User: The target is an ANTAR domain-containing protein from unclassified Caudoviricetes.

Target sequence: MGGPVSQVLPASHDKGASRMTDTLTTELRAKAELDEICKRLDSAGLLVAEIRGHLLVGNIEAAMAVARKADLDLTRALSGVIRIISELDQHNGR

Starting antibody Fv, numbered sequentially along each chain: VH: EVQLVESGGGLVQPGGSLRLSCAASEFTISDYDMSWVRQAPGKGLEWVSVITPNGLGYYADSVKGRFTISRDSSKNTLYLQMNSLRAEDTAVYYCARGGDYFQLDYWGQGTLVTVSS VL: DIQMTQPPSPLFASVGDRVTITCRASQSVIARVAWYQQKPGKAPKLLIYKANILQSGVPSRFSGSGSETEFTLTISSLQPDDFATYYCQQLLKDPYTFGQGTKVEIK

Predicted complex (target, then binder):
């Protein structure tokens, strides 16, 4: 359903300006949230790779400690995605 | 030891405004999720708002559009600006610090907000 | 919004009793649940997070369980200091809703 971005020009100057401001605020918030998500996922990826190294040398305690750090990053990333979904749903107004 | 001290509560008329403050010590406020939770007299806890380390605020539907969470890192202080106050906003307001999994690990003593004519 | 439901209050108990307080989420919260204790006139105190991790400084008689929608807080042997109101909170999705509370009262 790749319909075009709205082709309708604002019927009201005030109403159009309000709608544009809402969209821009939503996009700016989403960008900040996505940046944090990407940061967390990049960190988790590195930590997961480190787990492999510790397991190869049999250091179970270090592997577990690193896994717990990855768990934290993934938890925070998930929260961010849930927030983006909720905000986009509200913006669409359905 | 971590401490959170709320202030700014009081009596206000419906439609009025009030700004709550929460002064933090022994940690840097901008490093943590910081939350407001309220409790109406004789009632349970109600989550109100959170501000994340990157400065984004999130709100309960009941206060969205009327309340604004913010912070001032130079004063290590959290704020809640409350506008268009209603009788149902009457509560003790707590500030609280979020741990790694968003759990509220430290709480202030609370400040009472009463909205009545 | 995710609803958190605690059974009707109060729950009557005696010192030494094993007390179990339940909390039900309206959808899976993947163990993102915290438990708080609150006494009259005081701020809540964190007891448990991630459903079963004991907060530092909390006595070991407190424990938590659950992973999807059904969660419990257990006090293995109730002490006089444990008469209070207990709240669960889901921390998966804002608004981070609380249960309505379960007051533990002396029998």
């Amino acid at each position: 359903m790749g319909g075009p971005v709205s082709q309708v020009l604002p019927a009201s100057h005030d109403k159009g300006a309000s709608r544009m401001t809402d969209t821009l605020t939503t996009e700016l918030r989403a960008k900040a949230e996505l940046d944090e998500i990407c940061k967390r996922l990049d960190s988790a990826g590195l930590l997961v790779a480190e787990i492999r190294g510790h397991l190869l040398v049999g250091n179970i305690e270090a592997a577990m400690a690193v896994a717990r750090k990855a768990d934290l990053d993934l938890t925070r990333a998930l929260s961010g995605v849930i927030r983006i979904i909720s905000e986009l749903d509200q913006h669409n107004g359905r | 030891e971590v401490q959170l001290v709320e202030s700014g509560g009081g009596l206000v008329q419906p439609g009025g405004s009030l700004r709550l403050s929460c002064a933090a010590s022994e940690f840097t406020i901008s490093d943590y999720d910081m939350s407001w939770v309220r409790q109406a007299p004789g009632k349970g806890l109600e989550w109100v708002s959170v501000i994340t380390p990157n400065g984004l605020g999130y709100y309960a539907d009941s206060v969205k559009g009327r309340f604004t969470i913010s912070r001032d890192s130079s004063k290590n202080t959290l704020y809640l600006q409350m506008n268009s106050l209603r009788a149902e906003d009457t509560a003790v307001y707590y500030c609280a610090r979020g741990g790694d999994y968003f759990q509220l690990d430290y709480w202030g003593q609370g400040t009472l907000v009463t909205v009545s004519s | 919004d995710i609803q958190m439901t605690q059974p009707p209050s109060p729950l009557f108990a005696s010192v030494g009793d094993r007390v179990t307080i339940t909390c039900r989420a309206s959808q899976s919260v993947i163990a993102r649940v915290a438990w708080y204790q609150q006494k009259p006139g005081k701020a809540p105190k964190l007891l448990i997070y991630k459903a079963n991790i004991l907060q530092s400084g909390v006595p070991s008689r407190f424990s938590g369980s659950g992973s999807e929608t059904e969660f419990t807080l257990t006090i293995s042997s109730l002490q006089p200091d444990d008469f209070a109101t207990y709240y669960c909170q889901q921390l998966l999705k804002d608004p981070y809703t609380f249960g309505q509370g379960t007051k533990v009262e002396i029998k």

Reply: All structures and binding changes here are a computational model's predictions, not measurements.

User: Is any binding penalty predicted from VH aspartate 33 to serine?

Reply: Yes, a large one. In CDR-H1, Asp33 forms a salt bridge with target Arg76, and the serine variant has no reliable pose. Short, neutral serine cannot replace that charge pairing, which probably anchors the binder.

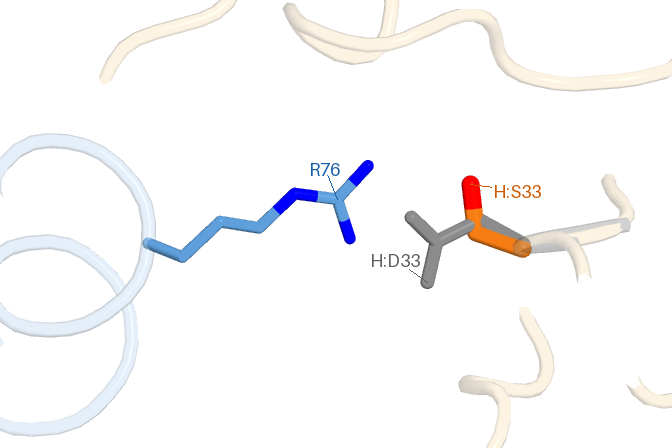
VH aspartate 33 to serine, overlaid on the earlier pose near Arg76, with the old side chain gray, the new orange and target residues blue. Each close-up shows one of several predicted models, with close polar atoms joined by dashes; a bond that most other predictions lack is treated as absent in the text.

User: Would VH tyrosine 58 to phenylalanine, VL arginine 32 to valine and VL lysine 50 to tryptophan together compromise the hold on the target?

Reply: Yes, the predicted hold weakens. The original residues make hydrogen bonds to target Glu33 and Thr75 and a salt bridge to target Asp71, respectively. The variant cannot be placed confidently. Losing these polar groups may be why, but no single mutation can be blamed.

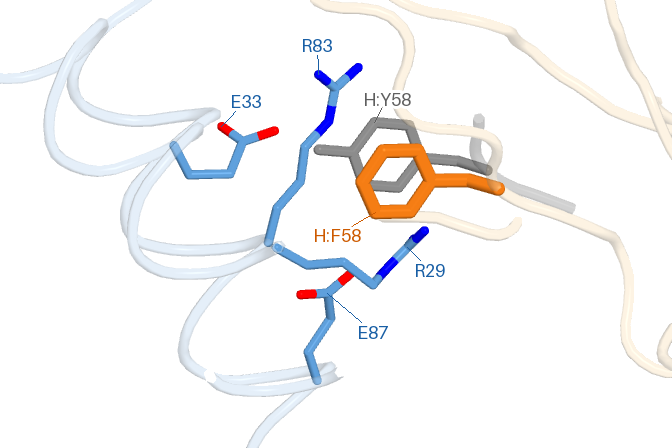
VH tyrosine 58 to phenylalanine, with target Arg29, Glu33, Arg83 and Glu87.

User: Do threonine 52 to glutamate, tyrosine 58 to arginine and tyrosine 101 to arginine, all in VH, make the association less stable?

Reply: Yes, far less stable in the model. Thr52 only grazes target Arg83, but Tyr58 rests against target Glu33 and Arg83, while Tyr101 hydrogen-bonds to target Asp71 and lies against Leu72 and Thr75. No dependable pose emerges. Flexible, charged side chains may substitute poorly for those rings, though the effects are inseparable.

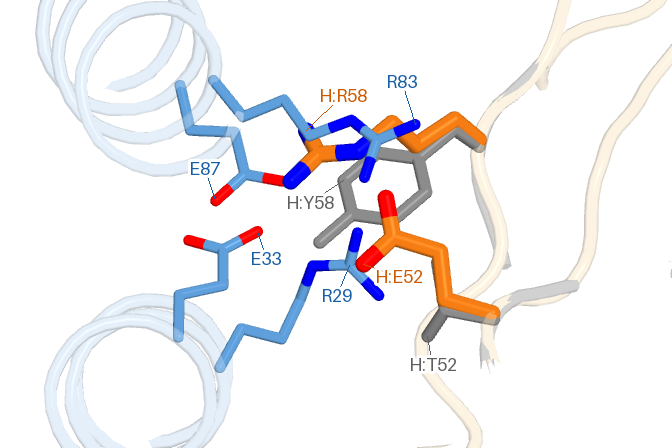
VH tyrosine 58 to arginine and threonine 52 to glutamate, overlaid on the earlier pose near target Glu33 and Arg83.

User: Might the VH glutamine 103 to glutamate variant be expected to bind more poorly?

Reply: No, predicted binding is similar. Neither residue at this CDR-H3 position keeps steady contact with the target, so the charge apparently goes unnoticed. The starting design remains the incumbent.

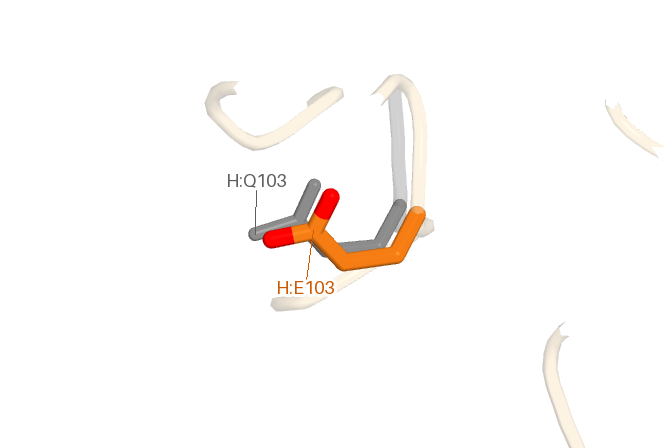
VH glutamine 103 to glutamate, with no target residue close enough to draw.

User: Any penalty from VH leucine 56 to lysine?

Reply: Yes, a penalty is predicted. Leu56 in CDR-H2 nestles against target Ala32 and Glu33, whereas lysine leaves the pose uncertain. Despite the nearby acid, this spot seems to prefer nonpolar packing to positive charge.

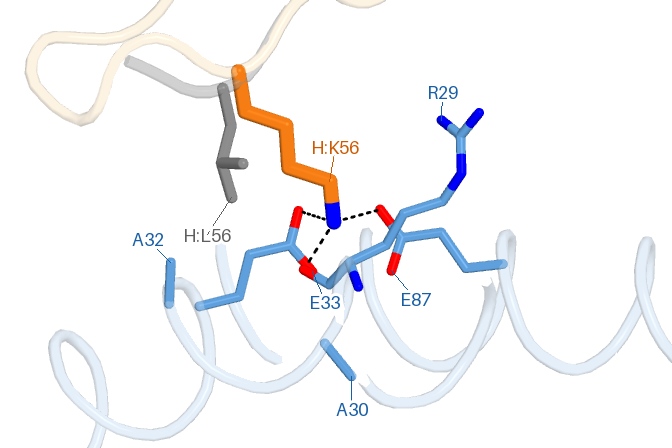
VH leucine 56 to lysine, with target Arg29, Ala32 and Glu33.

User: Would VL arginine 32 to asparagine likely compromise the hold?

Reply: Unlikely; it is predicted to tighten, making this the incumbent. Arg32 in CDR-L1 hydrogen-bonds to and presses against target Thr75, which asparagine only brushes. However, VL Lys50 now hydrogen-bonds to Thr75, and VL Leu92 gains packing with target Leu78. The shorter side chain may let its neighbors settle closer.

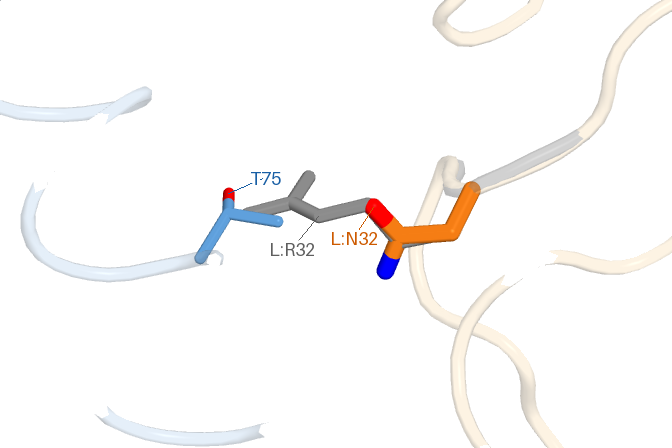
VL arginine 32 to asparagine near target Thr75, with the old binder overlaid on the new pose.

User: Does VH asparagine 54 to glycine destabilize the association?

Reply: No, modelled stability is about the same. Asn54 in CDR-H2 skims target Ala32 and Glu36, and glycine gives up that seemingly unimportant touch. The incumbent stays.

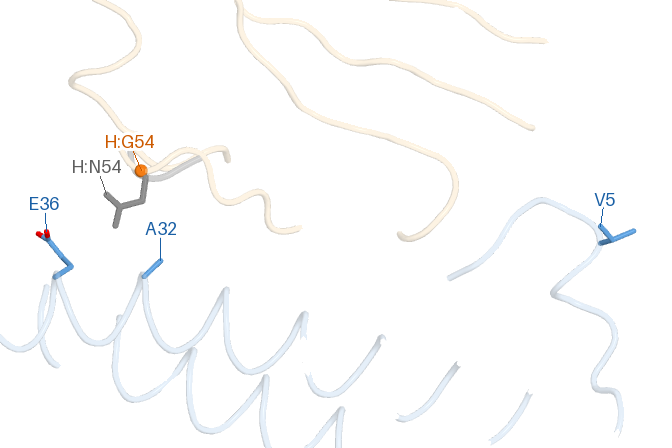
VH asparagine 54 to glycine, with target Ala32 and Glu36.

User: Might VH tyrosine 59 to phenylalanine bind more poorly?

Reply: No, similar binding is expected. Neither ring engages the target consistently, so the hydroxyl appears dispensable. Asn32 in VL is still the only mutation kept.

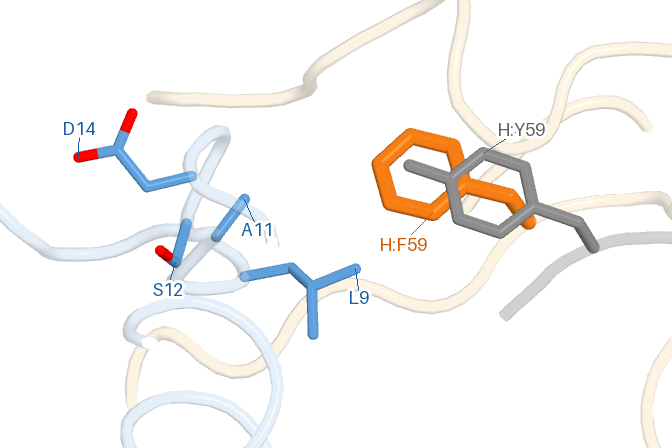
VH tyrosine 59 to phenylalanine, with target Leu9, Ala11, Ser12 and Asp14.

User: Any penalty from VH tyrosine 58 to asparagine?

Reply: Yes, the model predicts one. Tyr58 in CDR-H2 hydrogen-bonds to target Glu33 while leaning on target Arg83. Asparagine merely grazes target Arg29 and Arg83, and the pose shifts. It is polar, but probably lacks the reach and flat surface to do both jobs.

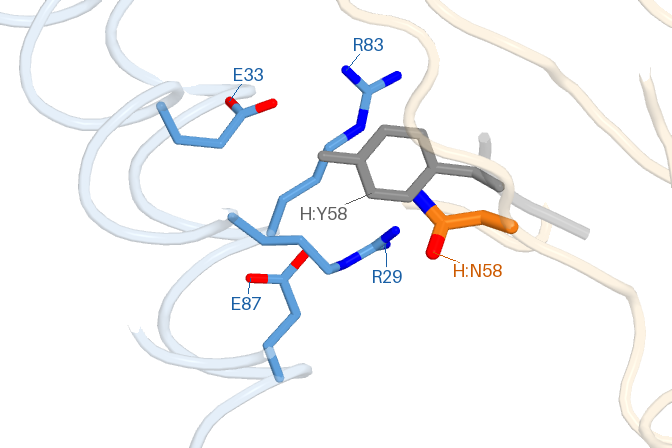
VH tyrosine 58 to asparagine, with target Arg29, Glu33, Arg83 and Glu87.

User: Would VL lysine 50 to phenylalanine compromise the hold?

Reply: Yes, a looser hold is predicted. Lys50 in CDR-L2 makes a salt bridge with target Asp71 and a hydrogen bond to Thr75; phenylalanine hardly reaches either. VL Leu92 also loses target Leu78, and VL Asp94 its salt bridge to target Arg83. This polar patch seems to want a positive hydrogen-bond donor.

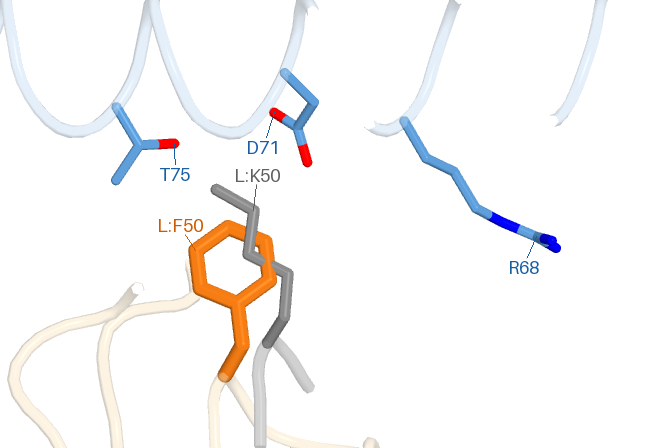
VL lysine 50 to phenylalanine, with target Arg68, Asp71 and Thr75.

User: Does VL isoleucine 53 to tyrosine make the association less stable?

Reply: No, computed stability is about the same. Ile53 in CDR-L2 has no lasting target contact, and tyrosine just brushes target Arg68 and Asp71, apparently too lightly to matter. It is not kept.

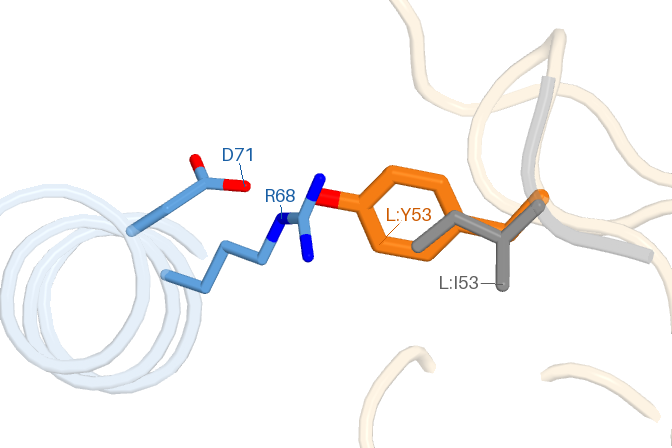
VL isoleucine 53 to tyrosine, with target Arg68 and Asp71.

User: Might VL tyrosine 96 to aspartate be expected to bind more poorly?

Reply: No, it is predicted to bind better and becomes the incumbent. Tyr96 in CDR-L3 hydrogen-bonds to target Arg83, whereas aspartate makes no steady contact. An acid near that arginine could be favorable, but the contacts don't explain the gain.

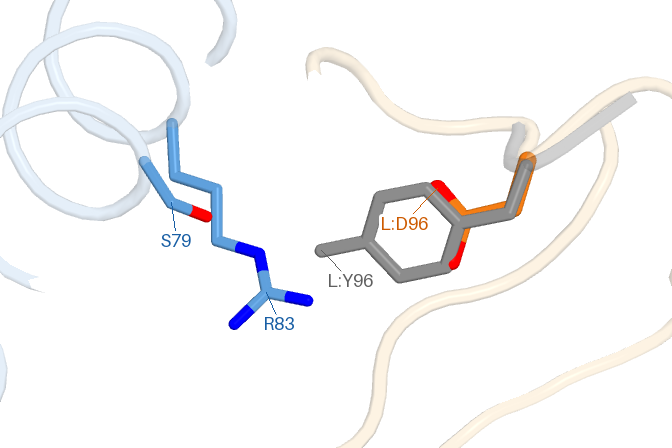
VL tyrosine 96 to aspartate, with target Ser79 and Arg83.

User: Any penalty from VH threonine 52 to tyrosine?

Reply: None is predicted, and no bonus either. Where threonine grazes target Arg83 from CDR-H2, tyrosine packs against it and hydrogen-bonds to it. VH Tyr58 also gains contact with target Glu87, but VL Asp94 loses its Arg83 salt bridge, perhaps cancelling the benefit. The incumbent stands.

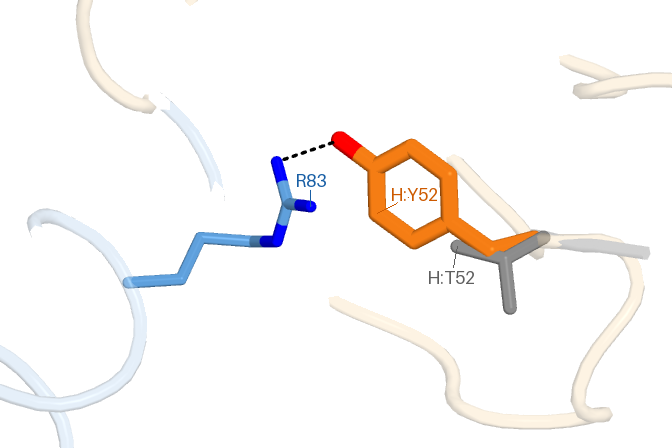
VH threonine 52 to tyrosine, with target Arg83.

User: Would combining VH threonine 52 to tyrosine, VL isoleucine 30 to leucine and VL aspartate 96 to histidine compromise the hold?

Reply: Unlikely; the modelled hold tightens, and all three enter the incumbent. Tyr52 again engages target Arg83, this time without costing VL Asp94 its salt bridge, and VL Leu92 gains a backbone hydrogen bond to target Ser79. Leu30, like isoleucine, skims target Leu78, and His96, like aspartate, has no steady contact. Tyr52 alone makes little difference, so the credit stays with the combination.

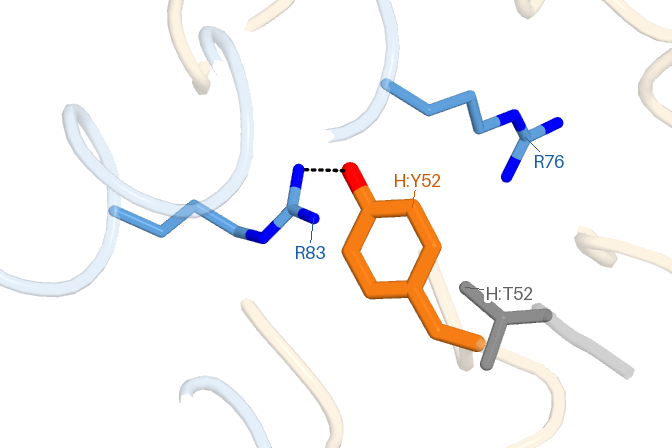
VH threonine 52 to tyrosine, with target Arg76 and Arg83.

User: Does VH aspartate 100 to glycine destabilize the association?

Reply: No, predicted stability is similar. Glycine gives up packing against target Leu72 but retains the backbone hydrogen bond to target Arg76, suggesting that the main chain matters most at this CDR-H3 position. Asp100 stays.

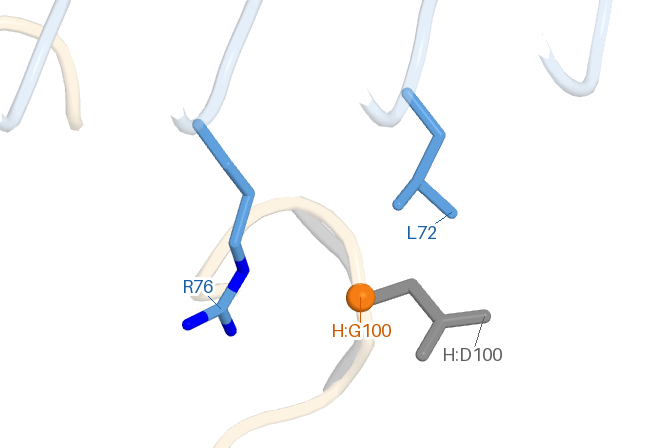
VH aspartate 100 to glycine, with target Leu72 and Arg76.

User: Might VH tyrosine 52 to alanine bind more poorly?

Reply: No, binding is expected to be similar. Alanine loses the hydrogen bond and packing with target Arg83. VL Leu92's bond to target Ser79 and VL Asp94's packing against Arg83 also go. These contacts seem to add little overall, though the incumbent retains Tyr52.

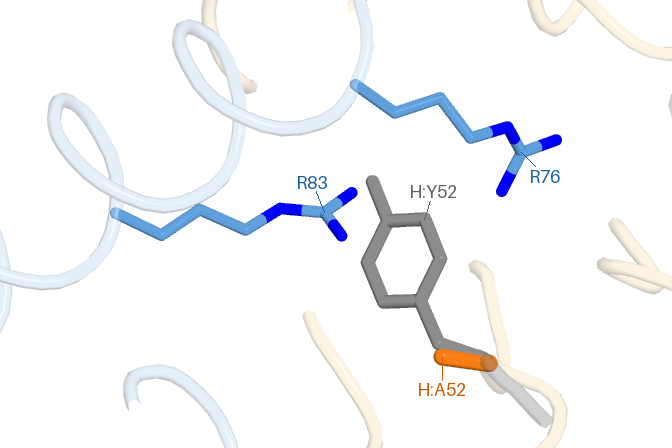
VH tyrosine 52 to alanine, with target Arg76 and Arg83.

User: Any penalty from VH phenylalanine 102 to tryptophan?

Reply: Yes, a predicted penalty. Phe102 in CDR-H3 sits against target Arg76 and Ser79, and tryptophan adds Thr75. VH Tyr58 gains contacts with target Arg29 and Glu87, and VH Tyr101 with the backbone of target Leu72, but VH Leu56 comes off target Ala32 and Glu33. The larger ring may tilt the binder away from that packing.

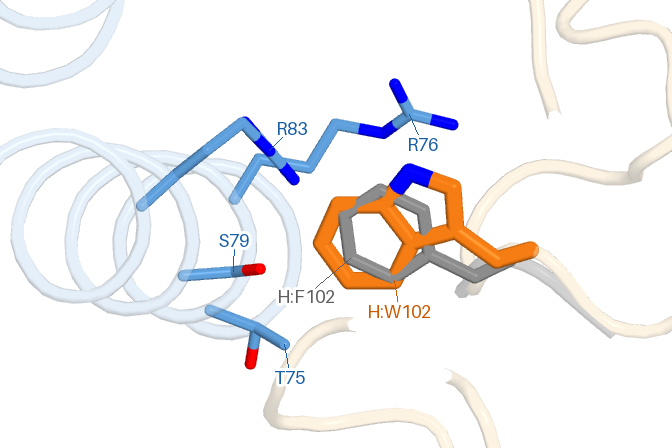
VH phenylalanine 102 to tryptophan, with target Thr75, Arg76 and Ser79.

User: Would VL leucine 30 to tyrosine compromise the hold?

Reply: Unlikely; the predicted hold stays about the same. From CDR-L1, tyrosine packs against target Leu78, which leucine only brushes, but extra contact here seems to bring little. Leu30 stays.

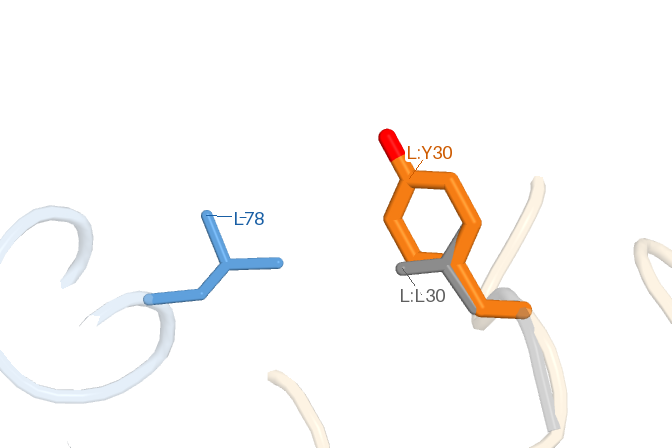
VL leucine 30 to tyrosine, with target Leu78.

User: Which design is best overall, and what does this target want?

Reply: The best carries VH Tyr52 and VL Leu30, Asn32 and His96. It is predicted to bind far better than the start, with a confidently modelled interface.

Its sequence: VH: EVQLVESGGGLVQPGGSLRLSCAASEFTISDYDMSWVRQAPGKGLEWVSVIYPNGLGYYADSVKGRFTISRDSSKNTLYLQMNSLRAEDTAVYYCARGGDYFQLDYWGQGTLVTVSS VL: DIQMTQPPSPLFASVGDRVTITCRASQSVLANVAWYQQKPGKAPKLLIYKANILQSGVPSRFSGSGSETEFTLTISSLQPDDFATYYCQQLLKDPHTFGQGTKVEIK

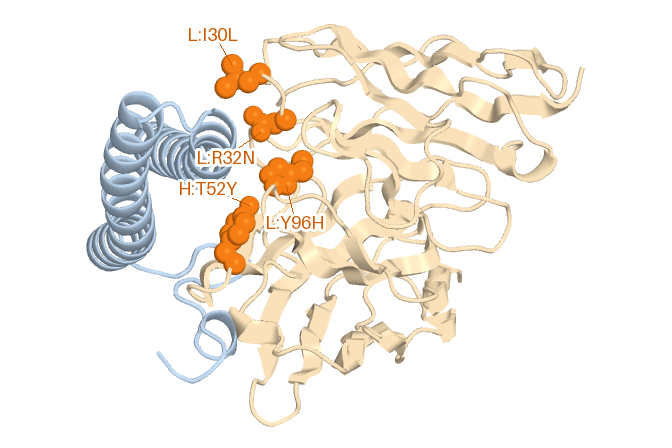
The final complex, target pale blue and binder pale orange, with side chains that differ from the start as orange spheres.

The predictions favor complementary charges on the target's helices: an acid at VH 33 for target Arg76 and lysine at VL 50 for target Asp71 and Thr75. They also favor nonpolar leucine at VH 56 against target Ala32 and Glu33, tyrosine at VH 58 spanning target Glu33 and Arg83, and phenylalanine at VH 102 against target Arg76 and Ser79.

VH Tyr101 near target Asp71, VL Leu92 on target Leu78 and Ile82, and VL Asp94 paired with target Arg83 also carry the modelled interface, though none is tested alone. Smaller residues fare better than the original arginine at VL 32 and tyrosine at VL 96, while VH 52, 54, 59, 100 and 103 and VL 30 and 53 tolerate the single mutations tried.

The predictions argue against removing the charges at VH 33 and VL 50, putting lysine at VH 56, shortening VH 58 or enlarging VH 102. An added contact seems worthwhile only if the rest of the interface stays seated.